The binder covers a surface made of a strand, one face of a helix and a neighboring loop on a phosphoribosyltransferase domain-containing protein from Catenovulum. Hydrophobic and charged side chains lie close together here, and the 78-residue minibinder meets them mainly with its strands. All structures and binding effects below are model predictions, so experiments might show something different.

Target sequence: MSSSKLVISWDEFHLHTRQLASQLKSIENITGIVAVTRGGIIPTGIITSELNIRLIDTVCVSSYDKNNQQAEINLLKYPNHDGDGWLFIEDLVDSGNTIRFLKQHFPKAIFACVYAKPNGVCQTDYFVEKVKQDSWIQLPWEI

Starting binder sequence: MERYKVKWEFRNGQVWIYVYREGKLFDHIGSEDTLEEAIEAVRKYLKSDRFKALSEEEKREVKKAARKALKELEEAAQ

Computed backbone of the complex, before any changes:
Amino acid sequence: MSSSKLVISWDEFHLHTRQLASQLKSIENITGIVAVTRGGIIPTGIITSELNIRLIDTVCVSSYDKNNQQAEINLLKYPNHDGDGWLFIEDLVDSGNTIRFLKQHFPKAIFACVYAKPNGVCQTDYFVEKVKQDSWIQLPWEI
Amino acid sequence: MERYKVKWEFRNGQVWIYVYREGKLFDHIGSEDTLEEAIEAVRKYLKSDRFKALSEEEKREVKKAARKALKELEEAAQ
Repeated sequence: MSSSKLVISWDEFHLHTRQLASQLKSIENITGIVAVTRGGIIPTGIITSELNIRLIDTVCVSSYDKNNQQAEINLLKYPNHDGDGWLFIEDLVDSGNTIRFLKQHFPKAIFACVYAKPNGVCQTDYFVEKVKQDSWIQLPWEI
Repeated sequence: MERYKVKWEFRNGQVWIYVYREGKLFDHIGSEDTLEEAIEAVRKYLKSDRFKALSEEEKREVKKAARKALKELEEAAQ
């Protein structure tokens, strides 16, 4: 018990993501949804259907430099707006570094995550479940 | 066999609480850090819009299942 990997099934993930979508229905004037790739892609598919929002974009970030070492966060592909009216979706917020970085570029964006760890929970505007910081979370599309 | 069950387990250092309908996941009440918080989460669920949207028969069934879970949680919390 306790020290093993936290494995999330497809059924659990689907249920949690629909609960996130339910929270997001209270937000007025959503123009579109941005998936924070890669983890945000699958939850975005569910959320856009639940909210009946068709305008979907992505933002692509990387945490590696040219020497393949973990370094600063880089934007690989990004939307051309300041985030006003846009909802950004992640599967999990861990340290909050990605969201903190994205807020510099999209200061008016709303951020939502399916799962949140304590160190990153303050960076997201919405989440479904808080999990322990030291969890090894395996989402259903991961091997 | 009961159509609805409320199940909880200690998982990853938290109390995870689900509602099952006919053996399948139906709703997620919460993942709470303590048994006391889990008890409160179940009580809040019984006042939630998701619960209130159920038919009267289903409300009785879910409430019965939730009360069984509350009893188990309260006993575990001592």

Each variant is made from, and compared with, the parent sequence, meaning the best design up to that point.

## Variant 1: F10L

Binder F10, in the first strand, has no lasting contact with the target. With F10L in place, the binder is predicted to roughly match the parent sequence, which is kept. Leucine also stays out of the interface, probably explaining the tolerance.

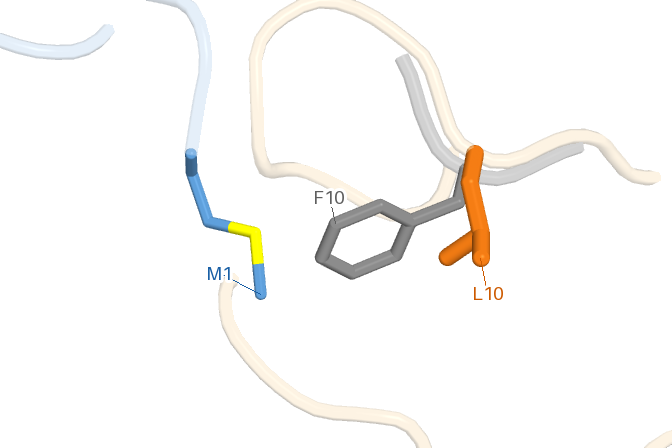
F10L is shown with target M1, with the old side chain gray, the new one orange and the target residue blue. Each close-up shows one of several predicted models, with close polar atoms joined by dashes; the text goes by what most predictions agree on, which may be fewer bonds.

## Variant 2: Q14P

Binder Q14, in the second strand, hydrogen-bonds to the backbone of target K130 and rests against K132. In this binder, Q14P reduces predicted binding and is discarded. Proline still touches K132, but the hydrogen bond disappears, as does the salt bridge from binder D33 to target K132. Proline cannot donate a hydrogen bond and may also distort the strand.

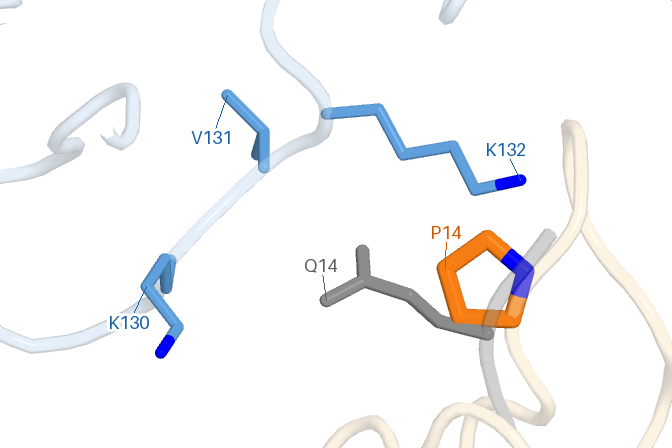
Q14P is shown with target K130, V131 and K132.

## Variant 3: Q14Y/W16F

This variant changes binder Q14 along with its strand neighbor W16, which lies against target L6. Q14Y/W16F is predicted to hinder binding severely and is dropped. No reliable bound arrangement emerges. Losing the glutamine amide or shrinking the aromatic surface at position 16 could each be responsible.

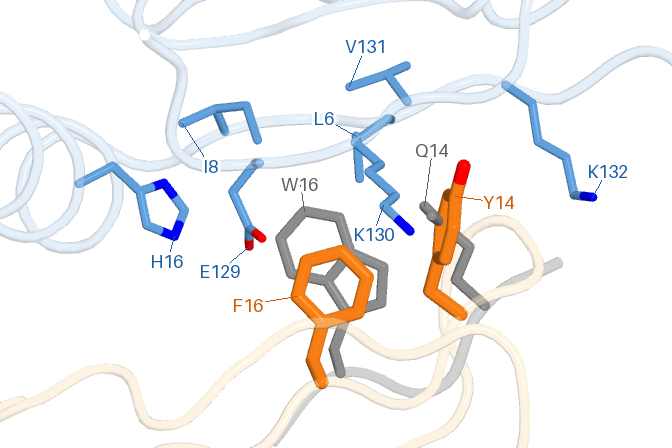
Q14Y/W16F is shown with target L6, I8, H16 and E129 to K132.

## Variant 4: G30K

Binder G30, in the third strand, only grazes target E129. With G30K in place, computed binding is about level with the parent sequence, which stands. Lysine also just brushes E129 and forms no salt bridge, suggesting that a nearby opposite charge is not enough.

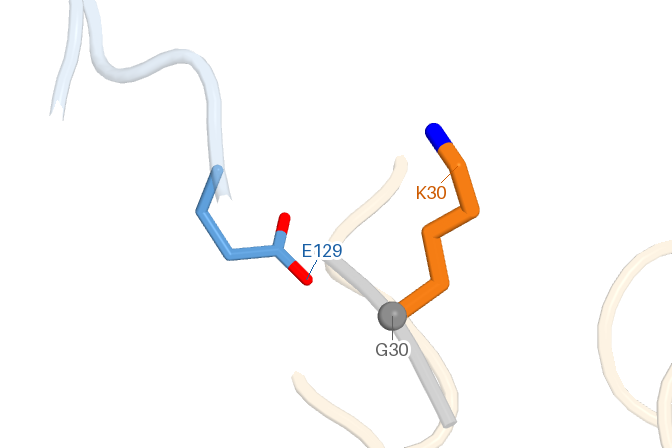
G30K is shown with target E129.

## Variant 5: R11M/G13A

Binder R11, in the first strand, lies against target L6, hydrogen-bonds to the V7 backbone and forms a salt bridge with E12. Binder loop residue G13 skims target K132. R11M/G13A sharply reduces predicted binding and is rejected. The complex is too uncertain to interpret, but methionine cannot reproduce arginine's polar bonds, and alanine may strain the loop.

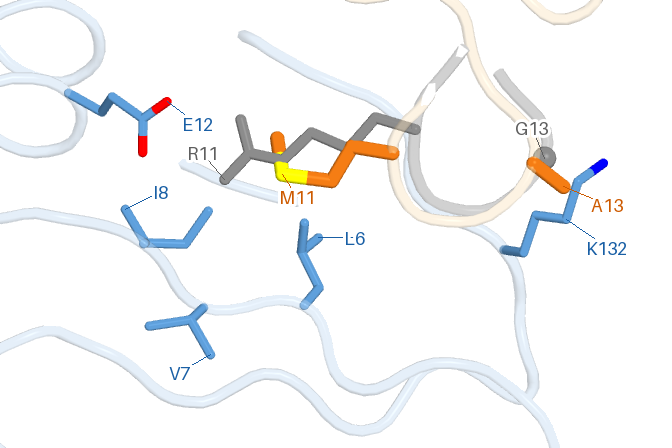
R11M/G13A is shown with target L6, V7, I8, E12 and K132.

## Variant 6: S31N

Binder S31, in the third strand, hydrogen-bonds to target E129 through its own backbone and side chain. For this binder, S31N helps predicted binding and enters the parent sequence. Asparagine keeps the backbone bond and exchanges the side-chain bond for packing against E129, while binder W16 reaches target I8. The larger polar side chain may fit the target loop more closely.

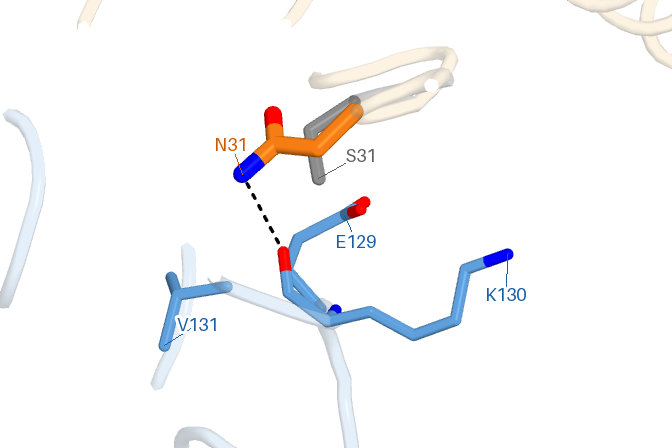
S31N is shown with target E129, K130 and V131.

## Variant 7: W16M/H28K

Binder W16 now contacts target L6 and I8. Binder H28, in the third strand, packs and hydrogen-bonds with target H16 and E129, and its backbone bonds to Q19. With W16M/H28K in place, the binder is predicted to fall far short of the parent sequence, which is retained. No dependable placement is found. Removing flat rings may spoil the packing, but the two effects cannot be separated.

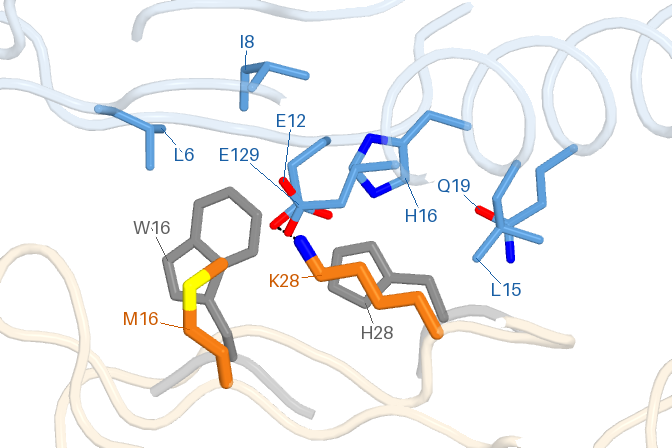
W16M/H28K is shown with target L6, I8, E12, L15, H16, Q19 and E129.

## Variant 8: L25E/N31Y

In the binder's third strand, L25 rests on target D11 and E12, and N31 engages target E129. L25E/N31Y greatly reduces modelled binding and is set aside. The binding geometry is unresolved. Glutamate may be repelled by the acidic D11 and E12, and tyrosine may crowd the target loop.

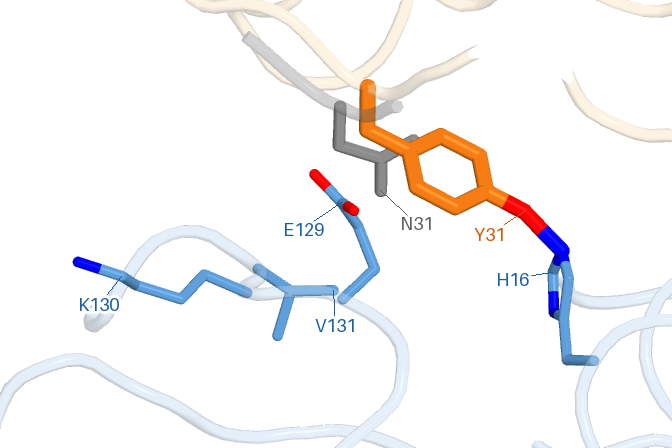
N31Y is shown with target H16, E129, K130 and V131.

## Variant 9: N12Q/R50Y

Binder loop residue N12 touches target L6 and hydrogen-bonds to S135, while binder R50, in the second helix, scarcely reaches target Q19. N12Q/R50Y is expected to hinder binding and is not kept. Glutamine retains L6 but bonds to the target S4 side chain and the S4 and K5 backbone instead of S135. Tyrosine grazes target S22. These contacts do not readily explain the decline.

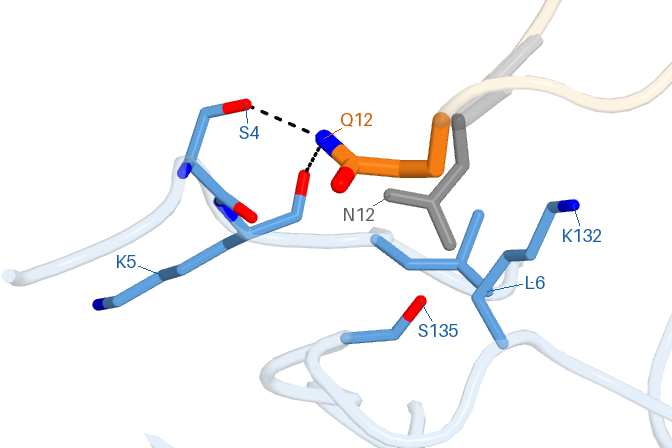
N12Q is shown with target S4, K5, L6, K132 and S135.

## Variant 10: N12A/H28R

This variant replaces binder N12, which contacts target L6 and S135, and binder H28, which bonds to target H16, Q19 and E129. With N12A/H28R in place, the binder is predicted to outperform the parent sequence, and both substitutions are carried forward.

Alanine keeps only the L6 contact. Arginine lies along target L15, Q19, V128 and E129, hydrogen-bonds to Q19 and the V128 backbone, and forms a salt bridge with E129. Binder W16 trades target I8 for E129 and V131, and binder L25 gains target L15. Arginine's reach and charge plausibly suit the span between helix and loop, although the alanine may also contribute.

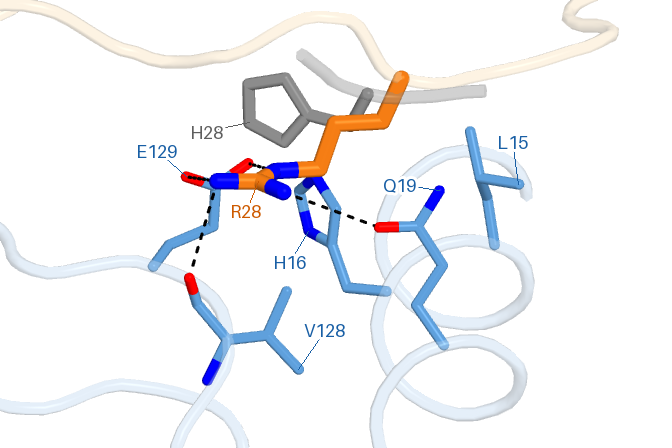
H28R is shown with target L15, H16, Q19, V128 and E129.

## Variant 11: R28H/N31S

Binder R28 spans the target helix and loop, while binder N31 now rests on target E129 and bonds to the K130 backbone. Restoring the starting residues with R28H/N31S strongly reduces predicted binding, so the parent sequence stays. Histidine regains its earlier bonds, serine bonds to E129 and the K130 backbone, and binder W16 and Y18 lose some target contacts. Since hydrogen bonding persists, the lost packing and salt bridge are likelier causes.

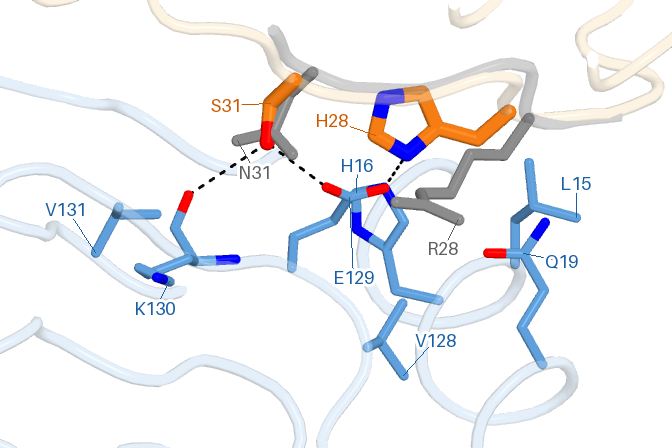
R28H/N31S is shown with target L15, H16, Q19 and V128 to V131.

## Variant 12: Y18W/R28Q

Binder Y18, in the second strand, hydrogen-bonds to target E12 and H16 and lies against E12 and L15. Here it changes together with the bridging binder R28. Y18W/R28Q greatly hinders computed binding and is discarded. Tryptophan keeps only the E12 packing, and glutamine touches H16 and bonds to H16 and E129 without a salt bridge. The missing hydroxyl and missing positive charge may both matter.

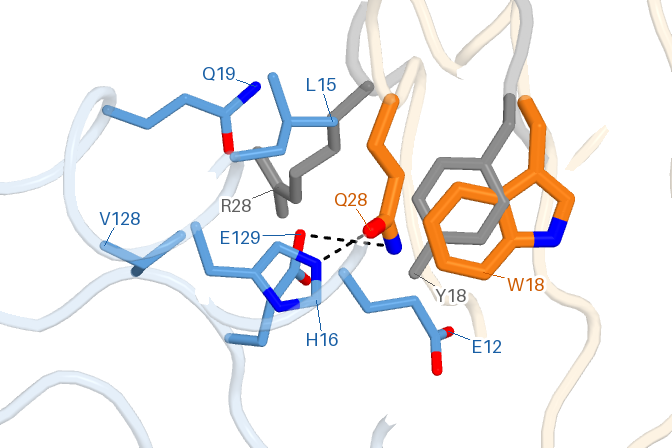
Y18W/R28Q is shown with target E12, L15, H16, Q19, V128 and E129.

## Variant 13: Y18Q

Binder Y18, facing target E12, L15 and H16, now changes alone. With Y18Q in place, the binder is predicted to underperform the parent sequence, which is kept. Glutamine bonds to E12 but loses the packing and the H16 bond, and binder W16 shifts from target E129 and V131 to I8 and H16. This helix face appears to favor a ring and hydroxyl together.

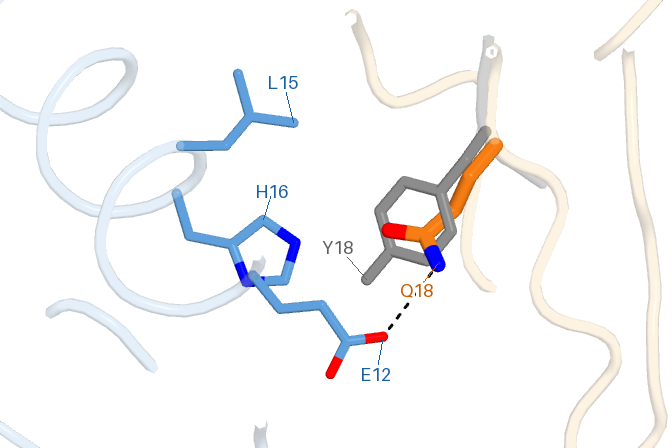
Y18Q is shown with target E12, L15 and H16.

## Variant 14: Q14W/W16L

Binder Q14 engages target K130 and K132, and binder W16 covers target L6, E129 and V131. In this binder, Q14W/W16L steeply reduces predicted binding and is rejected. No trustworthy complex results. As with Q14Y/W16F, added bulk at position 14 and a smaller residue at 16 are both plausible causes.

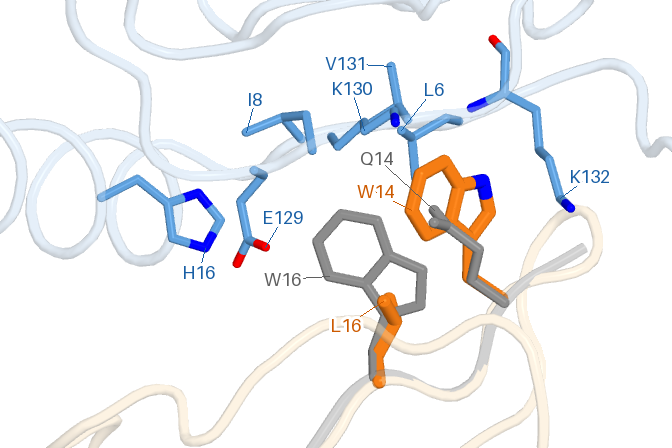
Q14W/W16L is laid onto the earlier design's pose, with target L6, I8, H16 and E129 to K132.

## Variant 15: N31G

Binder N31 lies against target E129 and bonds to the K130 backbone. For this binder, N31G is predicted to hinder binding severely and is dropped. Glycine offers only a backbone bond to E129, while binder W16 loses target V131 and binder R28 no longer packs against target V128. Although both gain target H16, and W16 also gains target I8, asparagine seems important for seating the binder against the loop. Glycine may also loosen the strand.

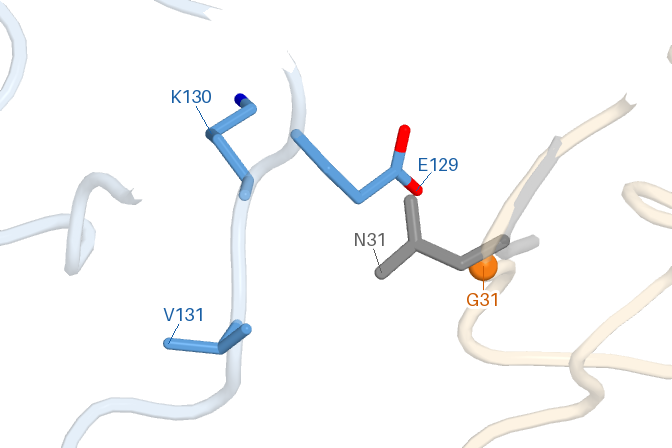
N31G is shown with target E129, K130 and V131.

## Variant 16: R28E

Binder R28 contacts target L15, Q19 and V128 and pairs with E129. With R28E in place, the binder trails the parent sequence in modelled binding, so arginine stays. Glutamate bonds to target H16 but sits near the negatively charged E129. Binder W16 and N31 stop packing against E129, and binder D27 loses its bond to target Q19. Repulsion and shorter reach probably contribute.

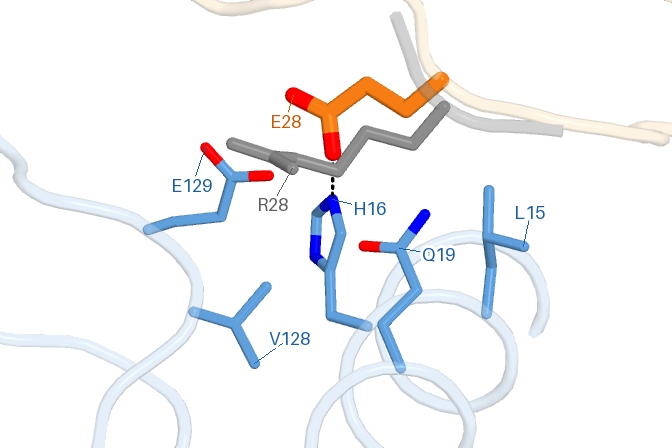
R28E is shown with target L15, H16, Q19, V128 and E129.

## Variant 17: R11G

Binder R11 links target L6 and V7 on the strand with E12 on the helix. R11G alone drastically reduces predicted binding and is not adopted. The binder has no well-defined placement, consistent with the loss of an anchoring side chain, though added strand flexibility could also matter.

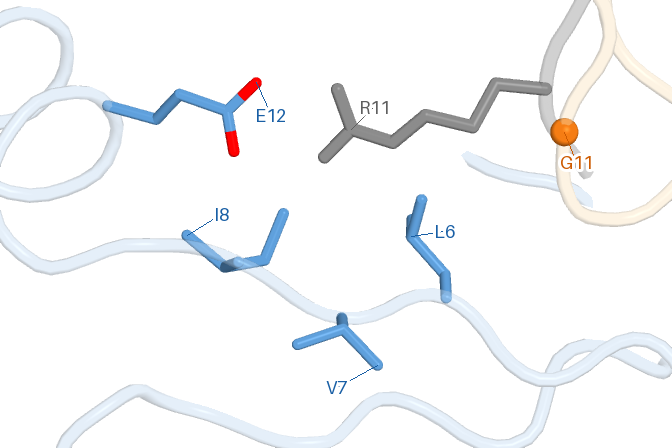
R11G is shown with target L6, V7, I8 and E12.

## Variant 18: W16Y/D27E

Binder W16 covers target L6, E129 and V131, and binder D27, in the third strand, bonds to target Q19. W16Y/D27E greatly hinders predicted binding, leaving the parent sequence unchanged. Tyrosine hardly reaches L6, glutamate makes no lasting contact, and binder Y18 stops packing against target E12. Even these conservative substitutions apparently disturb the fit, though their individual shares are unknown.

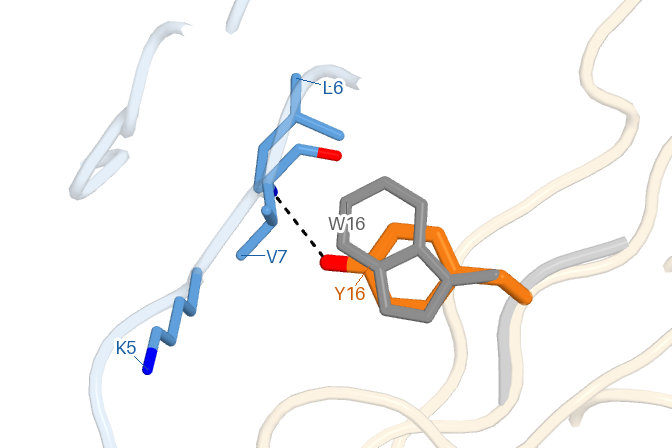
W16Y is shown with target K5, L6 and V7, with the old binder laid onto the new pose.

## The final design and what the target favors

The best design carries N12A/H28R/S31N. It is predicted to bind far better than the starting binder, and its interface is modelled with confidence.

Final binder sequence: MERYKVKWEFRAGQVWIYVYREGKLFDRIGNEDTLEEAIEAVRKYLKSDRFKALSEEEKREVKKAARKALKELEEAAQ

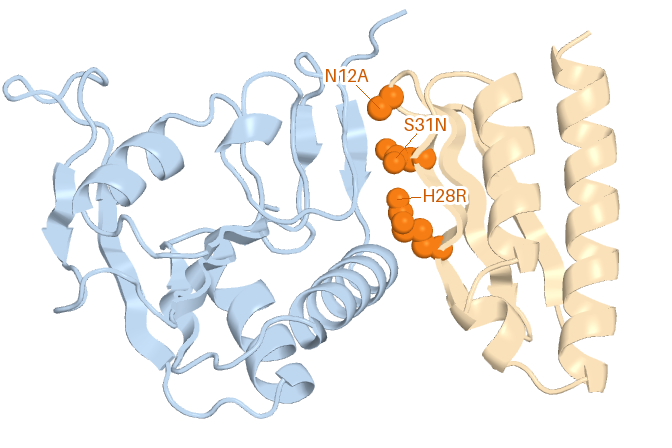
The whole final complex is shown with the target pale blue, the binder pale orange and side chains that differ from the start as orange spheres.

The predictions favor a sheet whose side chains bridge separate parts of the target. Arginine at binder position 11 joins the target strand to E12, and arginine at 28 joins the target helix to V128 and E129. Position 18 favors tyrosine, which packs and hydrogen-bonds along the helix, and position 31 favors asparagine against the loop.

A hydrogen-bond donor at binder position 14 and a broad tryptophan ring at 16, over target L6 and V131, also appear preferred. So do leucine at 25 and aspartate at 27, although the evidence for 16, 25 and 27 comes only from paired substitutions. Binder D33 adds an untested salt bridge to target K132, while positions 10 and 30 tolerate the substitutions tried.

The predictions disfavor proline or glycine in place of the contacting strand residues, negative charge near target E129 and possibly D11 and E12, and probably smaller side chains at binder position 16. New hydrogen bonds alone do not ensure a predicted gain, and the favored residues tend to combine them with close packing.